Editing an antibody against ferrous iron transport protein A

The target was ferrous iron transport protein A from Actinomycetes, and the binder was an antibody Fv, the paired variable domains of a heavy chain and a light chain. All structures here were computed, and each verdict rests on a predicted interface score, with no affinity ever measured.

Target sequence: MAAMTDTSHSDPAAPADRQATEHILGRSLNQTWPAGALPPGTRVTVVPDMNGNGGWQVEFPGTIDAMGAPEPNEHAQALTDELKYWVAFDEPQYDTAGEGPYRKAQIWGRYLKPAGES

Starting design: VH: QVQLQESGPGLVKPSETLSLTCTVSGGSVRFHHWSWIRQPPGKGLEWIGYINFLGETNYNPSLKSRVTISVDTAKNQFSLNLNSVTAADTAVYYCARGKLEDEDDEPFLIQGDVWGQGTPVTVSS VL: DIVMTQSPLSLPVTPGEPASMSCRSSQSLVLSEDRTALDWYLQKPGQSPQLLIYLASRRASGVSDRFSGSGSGTNFTLKISRVEAEDVGVYYCMQSLQTPHTFGPGTKVDIK

Residues are numbered sequentially along each chain, not by an antibody numbering scheme. The starting design sat against a target helix carrying A20, H23, I24 and L25. Heavy-chain H33, F53, L100, P107 and L109 gathered around target I24, while heavy-chain F53 and L54 covered target L25 and heavy-chain N52 hydrogen-bonded to its backbone. Target H23 lay against light-chain L31 and formed hydrogen bonds with the backbone of light-chain S96 and L97.

The remaining contacts were with target loops. Heavy-chain F31 rested on target D95 and Y102, and heavy-chain D102 formed a salt bridge with target R103. Heavy-chain E56 paired with target R27, though it also lay near the like charge of target E71. Each mutant below was made from the running best and compared with it.

1. Heavy-chain L54Y and N58F, both in CDR-H2, were together predicted to weaken binding greatly. L54 had packed against target L25, and N58 had only grazed target G26. The mutant could not be placed on the target with confidence, so there were no reliable new contacts to read. Two large rings may have been more than this part of the interface could accommodate, but the loss could not be pinned on either edit. The starting design remained the running best.

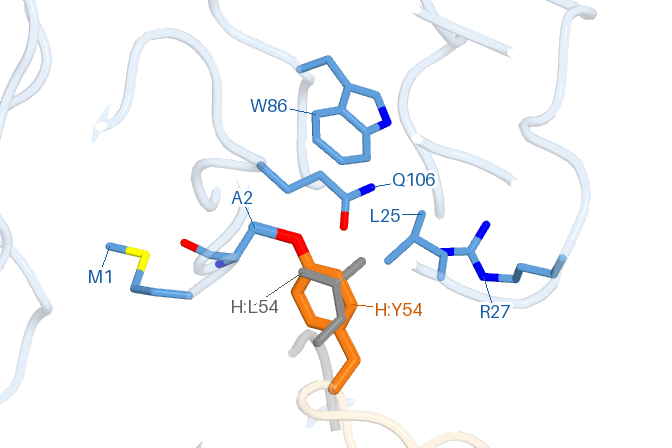
Heavy-chain L54Y near target L25, R27, W86 and Q106, with the old side chain in gray, the new one in orange and target residues in blue. These views use one predicted model apiece and draw its polar contacts as dashes; the discussion ignores those that don't recur across predictions.

2. Light-chain A37F, in CDR-L1, gave a predicted gain. The alanine had made no lasting contact with the target, whereas the phenylalanine packed against target H23. The longer side chain probably filled unused space beside a histidine that the light chain already held. Elsewhere, light-chain L31 gained contact with target Q19, and heavy-chain E106 with target A16, both on the same helix. The edit was carried forward.

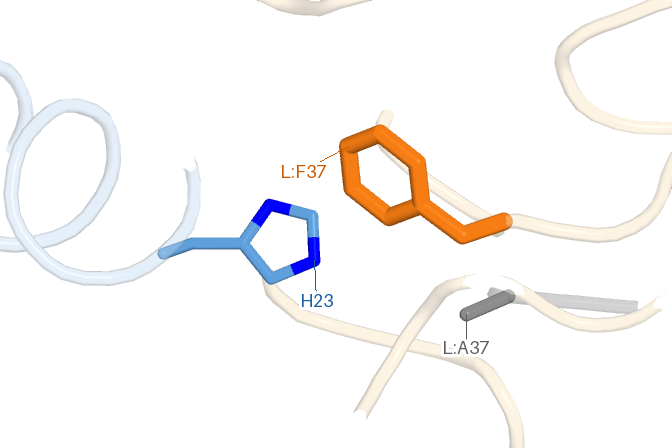
Light-chain A37F beside target H23.

3. Heavy-chain N58Q, in CDR-H2, left predicted binding about the same. The asparagine had brushed target L25 and G26, and the glutamine, one carbon longer, hydrogen-bonded to the backbone of G26. A hydrogen bond often adds little when its partners must give up water to form it, which may have been the case here. The running best kept N58.

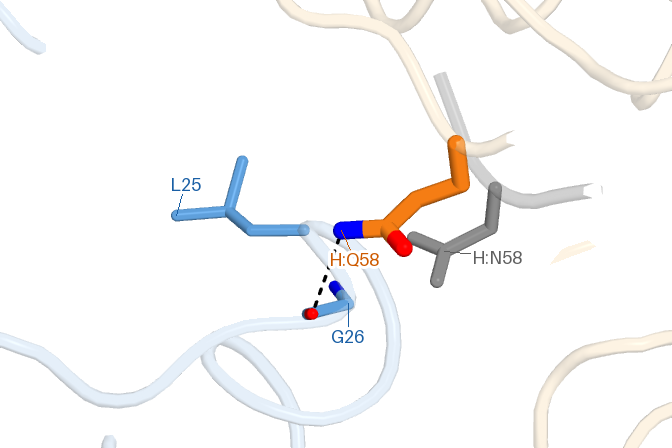
Heavy-chain N58Q with target L25 and G26.

4. Heavy-chain D102E, in CDR-H3, made no real difference to the score. The aspartate had both packed against target R103 and formed a salt bridge with it. The glutamate kept the bridge but came close to the negative charge of target D6. Heavy-chain H32 also lost a hydrogen bond to target E99, and heavy-chain E106 left target A16. These small setbacks did not show in the outcome, but the longer acid offered no advantage and was not kept.

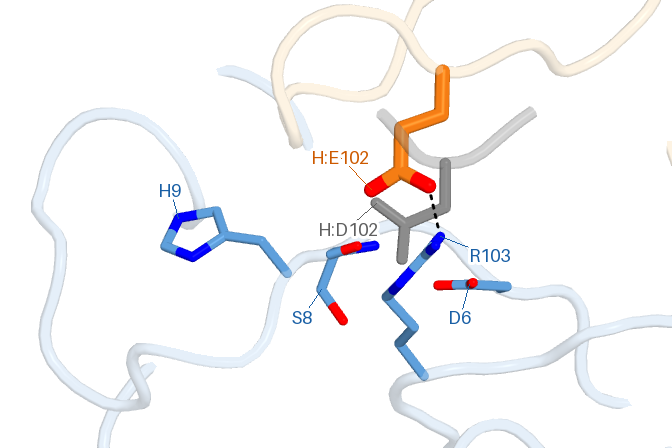
Heavy-chain D102E with target D6, S8, H9 and R103.

5. Heavy-chain F31N, in CDR-H1, was predicted to strengthen binding. The phenylalanine had lain against target D95, E99 and Y102, a polar, acidic patch of loop to which its ring could offer no conventional hydrogen bond. The asparagine hydrogen-bonded to D95 and Y102 while still touching E99. A small amide probably suited these groups better than a hydrophobic ring that merely covered them. This mutant became the running best.

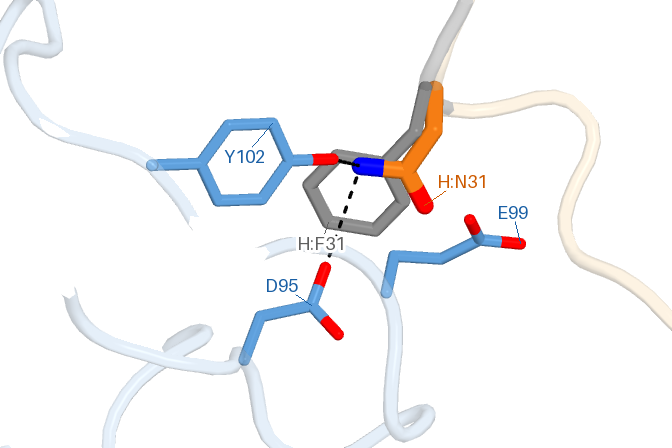
Heavy-chain F31N with target D95, E99 and Y102.

6. Heavy-chain L54M in CDR-H2 and D102P in CDR-H3 came out level with the running best. The methionine retained the leucine's contacts with target L25 and Q106 and also reached target W86, as a long, flexible hydrophobic side chain might. The proline gave up the salt bridge to target R103 and lay against target G100, P101 and Y102 instead. The pose shifted, with heavy-chain H33 losing its packing on target I24 and heavy-chain P107 its packing on target A20. Gains and losses may have cancelled, and neither edit was retained.

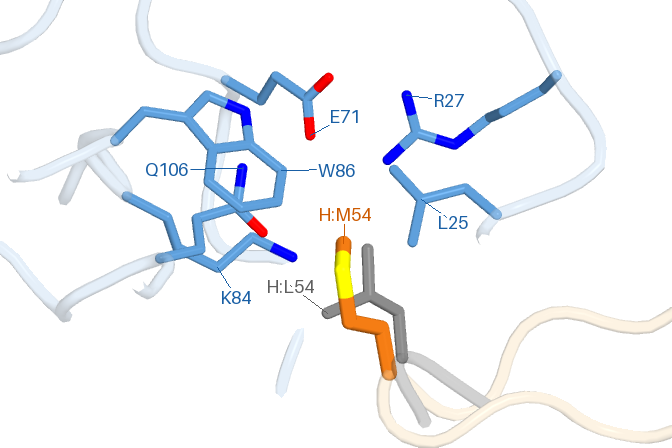
Heavy-chain L54M with target L25, R27, E71, K84, W86 and Q106.

7. Heavy-chain H32K and H33N, neighbours in CDR-H1, made a mutant that was superior by the score. H32 had hydrogen-bonded to target E99, and the lysine turned that link into a salt bridge, a natural fit for an acidic loop. N33 preserved the histidine's hydrogen bond to the backbone of target I24, though not its packing. Around them, the backbone of heavy-chain S28 gained a hydrogen bond to target E99, heavy-chain N31 shifted its packing from target E99 to Y102, and heavy-chain N52 settled against target L25. The new charge pair was a plausible source of the gain, but neither edit was tested alone. Both were carried forward.

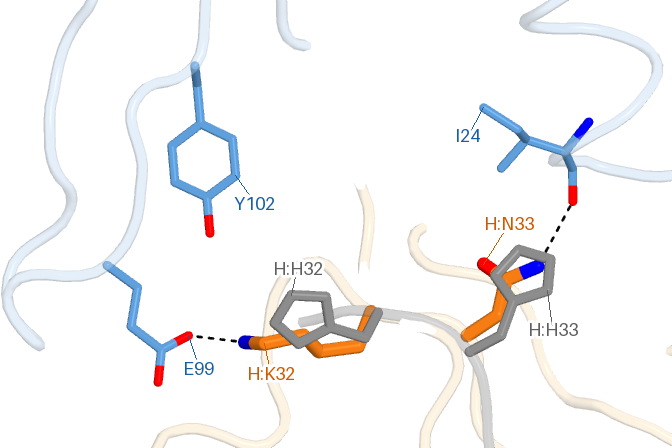
Heavy-chain H32K and H33N with target I24, E99 and Y102.

8. Heavy-chain L54T in CDR-H2 and light-chain F37L in CDR-L1 brought a large predicted loss. L54 had by now spanned target L25, W86 and Q106, whereas the shorter, more polar threonine reached only L25. The light-chain leucine still packed against target H23, as the phenylalanine had. Heavy-chain S28 and N31 lost their respective contacts with target E99 and Y102, and new contacts with target Q19 and A20 did not compensate. The reduced coverage at heavy-chain position 54 was a likely contributor, although the two edits could not be separated. Both were discarded.

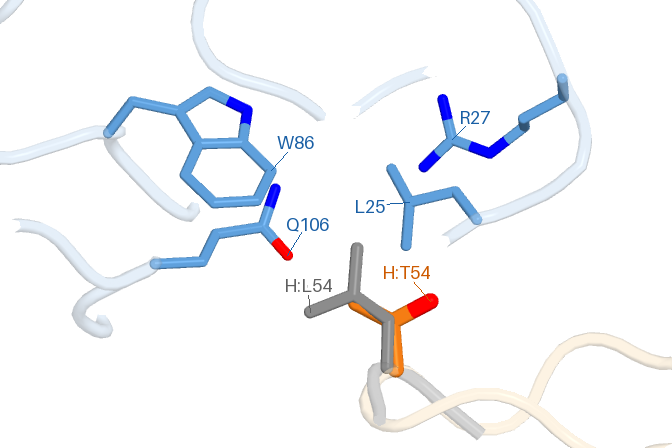
Heavy-chain L54T with target L25, R27, W86 and Q106.

9. Heavy-chain D105N, in CDR-H3, had no appreciable effect on predicted binding. The aspartate's salt bridge to target R103 became a hydrogen bond and a packing contact, and heavy-chain L100 slipped away from target I24. A neutral amide seemed to be an adequate partner for the arginine, perhaps because heavy-chain D102 still supplied a negative charge nearby. The running best was unchanged.

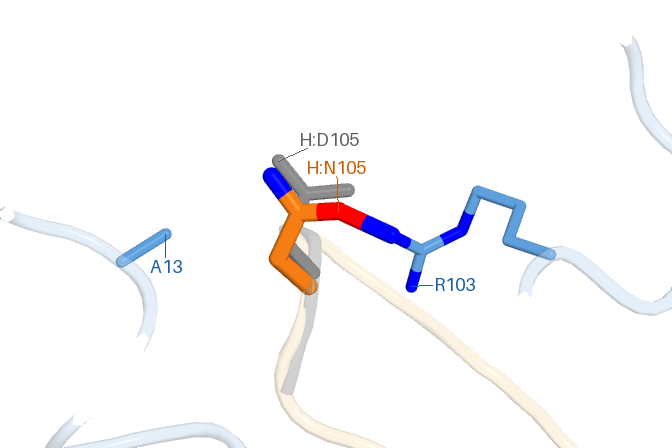
Heavy-chain D105N with target A13 and R103.

10. Light-chain L31Y, in CDR-L1, scored about the same as the running best. The tyrosine packed against target Q19 and H23, just as the leucine had, and added hydrogen bonding to the backbone of target Q19 and A20. Backbone groups in a helix usually have hydrogen-bond partners already, so another may have been worth little. The leucine stayed.

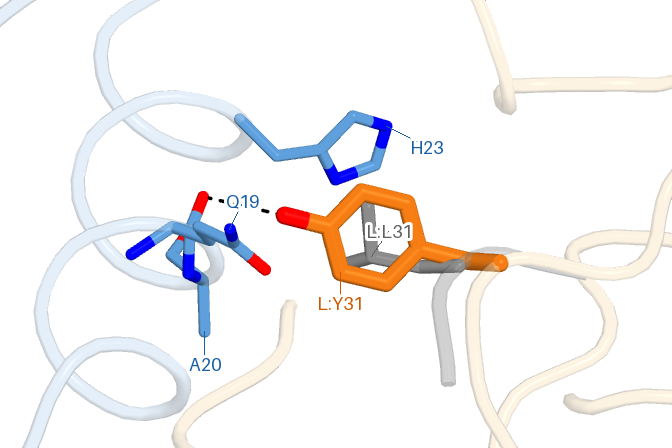
Light-chain L31Y with target Q19, A20 and H23.

11. Heavy-chain L54G, in CDR-H2, was far inferior by the score. With the side chain gone, the packing against target L25, W86 and Q106 vanished, leaving only a faint contact with target K84. Glycine may also have loosened the loop. This single edit isolated the importance of position 54, and it suggested that the threonine in mutant 8 had been too small as well. A hydrophobic side chain of about leucine's size appeared to be needed to bridge the target's helix and strands, and L54 was kept.

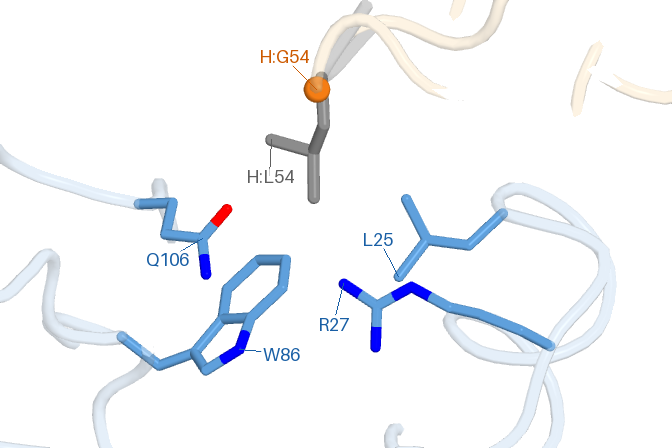
Heavy-chain L54G with target L25, R27, W86 and Q106.

12. Heavy-chain P107I, in CDR-H3, was neutral in the prediction. Proline and isoleucine both packed against target A20 and I24. Either could apparently supply the nonpolar surface that this face of the helix called for, and the rigid proline ring did not seem essential. The edit was not adopted.

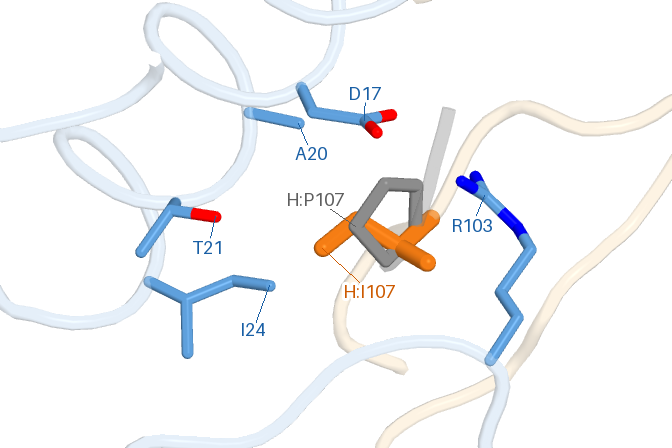
Heavy-chain P107I with target D17, A20, T21, I24 and R103.

13. Heavy-chain E106A, in CDR-H3, produced neither a predicted gain nor a loss. The glutamate had only skimmed target A16 and A20, while the alanine packed against A16. Neighbouring contacts rearranged: heavy-chain D102 met target Y102 and the backbone of R103, heavy-chain E103 met target P101, and heavy-chain L100 left target I24. The glutamate had probably contributed little, but replacing it did not advance the running best.

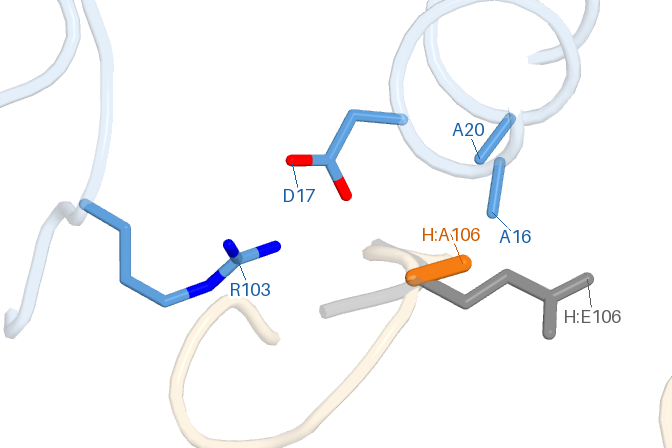
Heavy-chain E106A with target A16, D17, A20 and R103.

14. Light-chain F37R, in CDR-L1, left the score essentially where it was. The arginine packed against target H23 in place of the phenylalanine, and the backbone of light-chain L31 gained a hydrogen bond to target Q19. Arginine's long chain and flat tip can lie against a ring, so the earlier gain over alanine probably came from reaching H23 and did not require an aromatic residue. F37 remained in place.

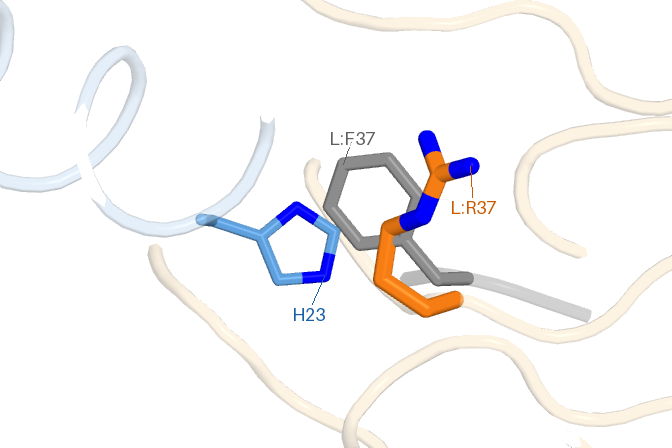
Light-chain F37R beside target H23.

15. Heavy-chain Y50S in CDR-H2 and L109D in CDR-H3 were predicted to weaken binding sharply. Y50 had lightly touched the target from H23 to G26, and the serine made no stable contact. The aspartate still lay against target I24, but put a charge where leucine had offered a hydrophobic surface. Heavy-chain P107 lost I24 and heavy-chain D102 lost its salt bridge to target R103, while heavy-chain F53 picked up target A3. Burying a charge and removing a supporting ring could each have been costly, and the pair did not reveal which mattered more. Neither edit was kept.

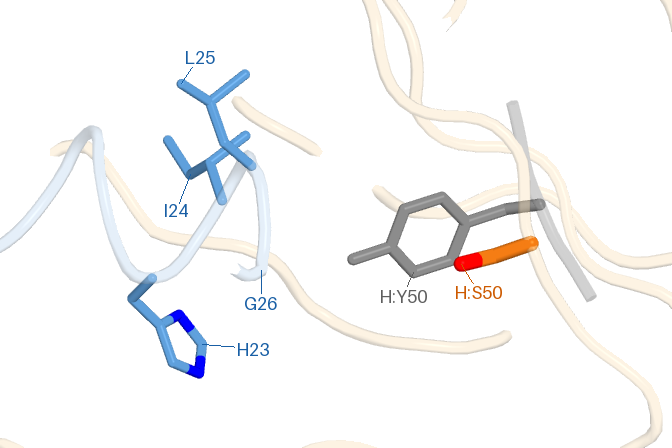
Heavy-chain Y50S with target H23, I24, L25 and G26.

16. Heavy-chain G27R, in CDR-H1, did not noticeably change predicted binding. The glycine had hardly reached target E99, and the arginine packed against it without forming a salt bridge. The backbone of light-chain L31 also gained a hydrogen bond to target Q19. With heavy-chain K32 already paired with E99, a second positive side chain may have had little to add, and the edit was dropped.

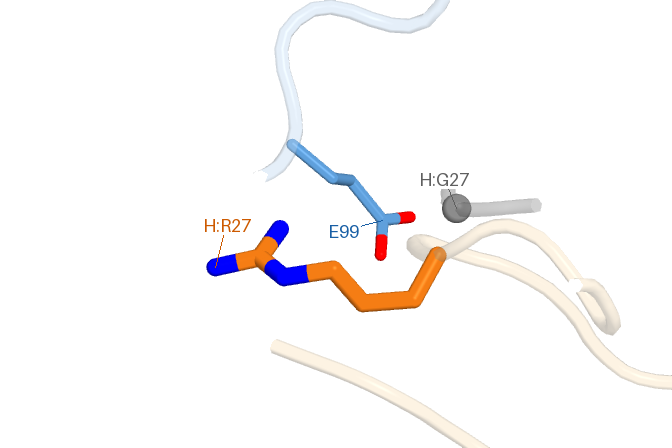
Heavy-chain G27R beside target E99.

The best design overall was mutant 7, which carried light-chain A37F and heavy-chain F31N, H32K and H33N. It was far superior to the starting design by the score, and its interface was predicted with confidence.

Final design: VH: QVQLQESGPGLVKPSETLSLTCTVSGGSVRNKNWSWIRQPPGKGLEWIGYINFLGETNYNPSLKSRVTISVDTAKNQFSLNLNSVTAADTAVYYCARGKLEDEDDEPFLIQGDVWGQGTPVTVSS VL: DIVMTQSPLSLPVTPGEPASMSCRSSQSLVLSEDRTFLDWYLQKPGQSPQLLIYLASRRASGVSDRFSGSGSGTNFTLKISRVEAEDVGVYYCMQSLQTPHTFGPGTKVDIK

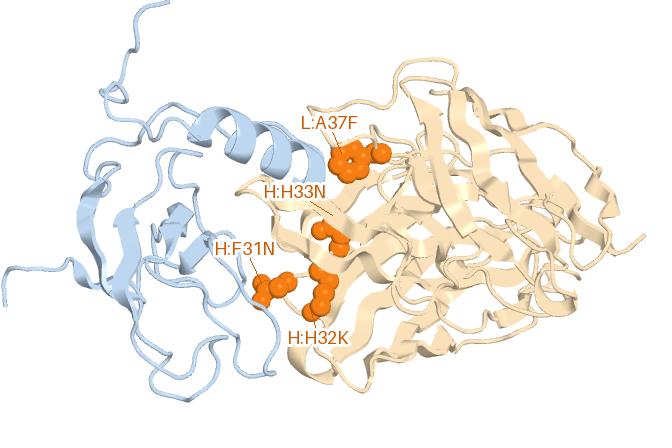
The whole final complex, with the target in pale blue, the binder in pale orange and the side chains that differ from the start as orange spheres.

For this target, the predictions favored a hydrophobic grip on the helix at I24 and L25, supplied by heavy-chain F53, L54, L100, P107 and L109, with heavy-chain N33 and N52 hydrogen-bonding to the target backbone. Heavy-chain position 54 did best with leucine, or perhaps methionine, spanning target L25, W86 and Q106. Target H23 was best met by a large side chain at light-chain position 37, either phenylalanine or arginine, alongside the backbone of light-chain S96 and L97.

On the target loop bearing D95, E99 and Y102, the predictions favored polar partners: asparagine at heavy-chain position 31, and lysine at 32 introduced together with asparagine at 33. Acidic heavy-chain residues faced target R27 and R103, although the bridges to R103 tolerated change. The clearest thing to avoid was stripping the side chain from heavy-chain position 54. Paired edits also argued against aromatic rings at both heavy-chain 54 and 58, and against a charge beside target I24 combined with the loss of heavy-chain Y50. Extra hydrogen bonds to the target backbone from heavy-chain 58 or light-chain 31 brought no predicted gain.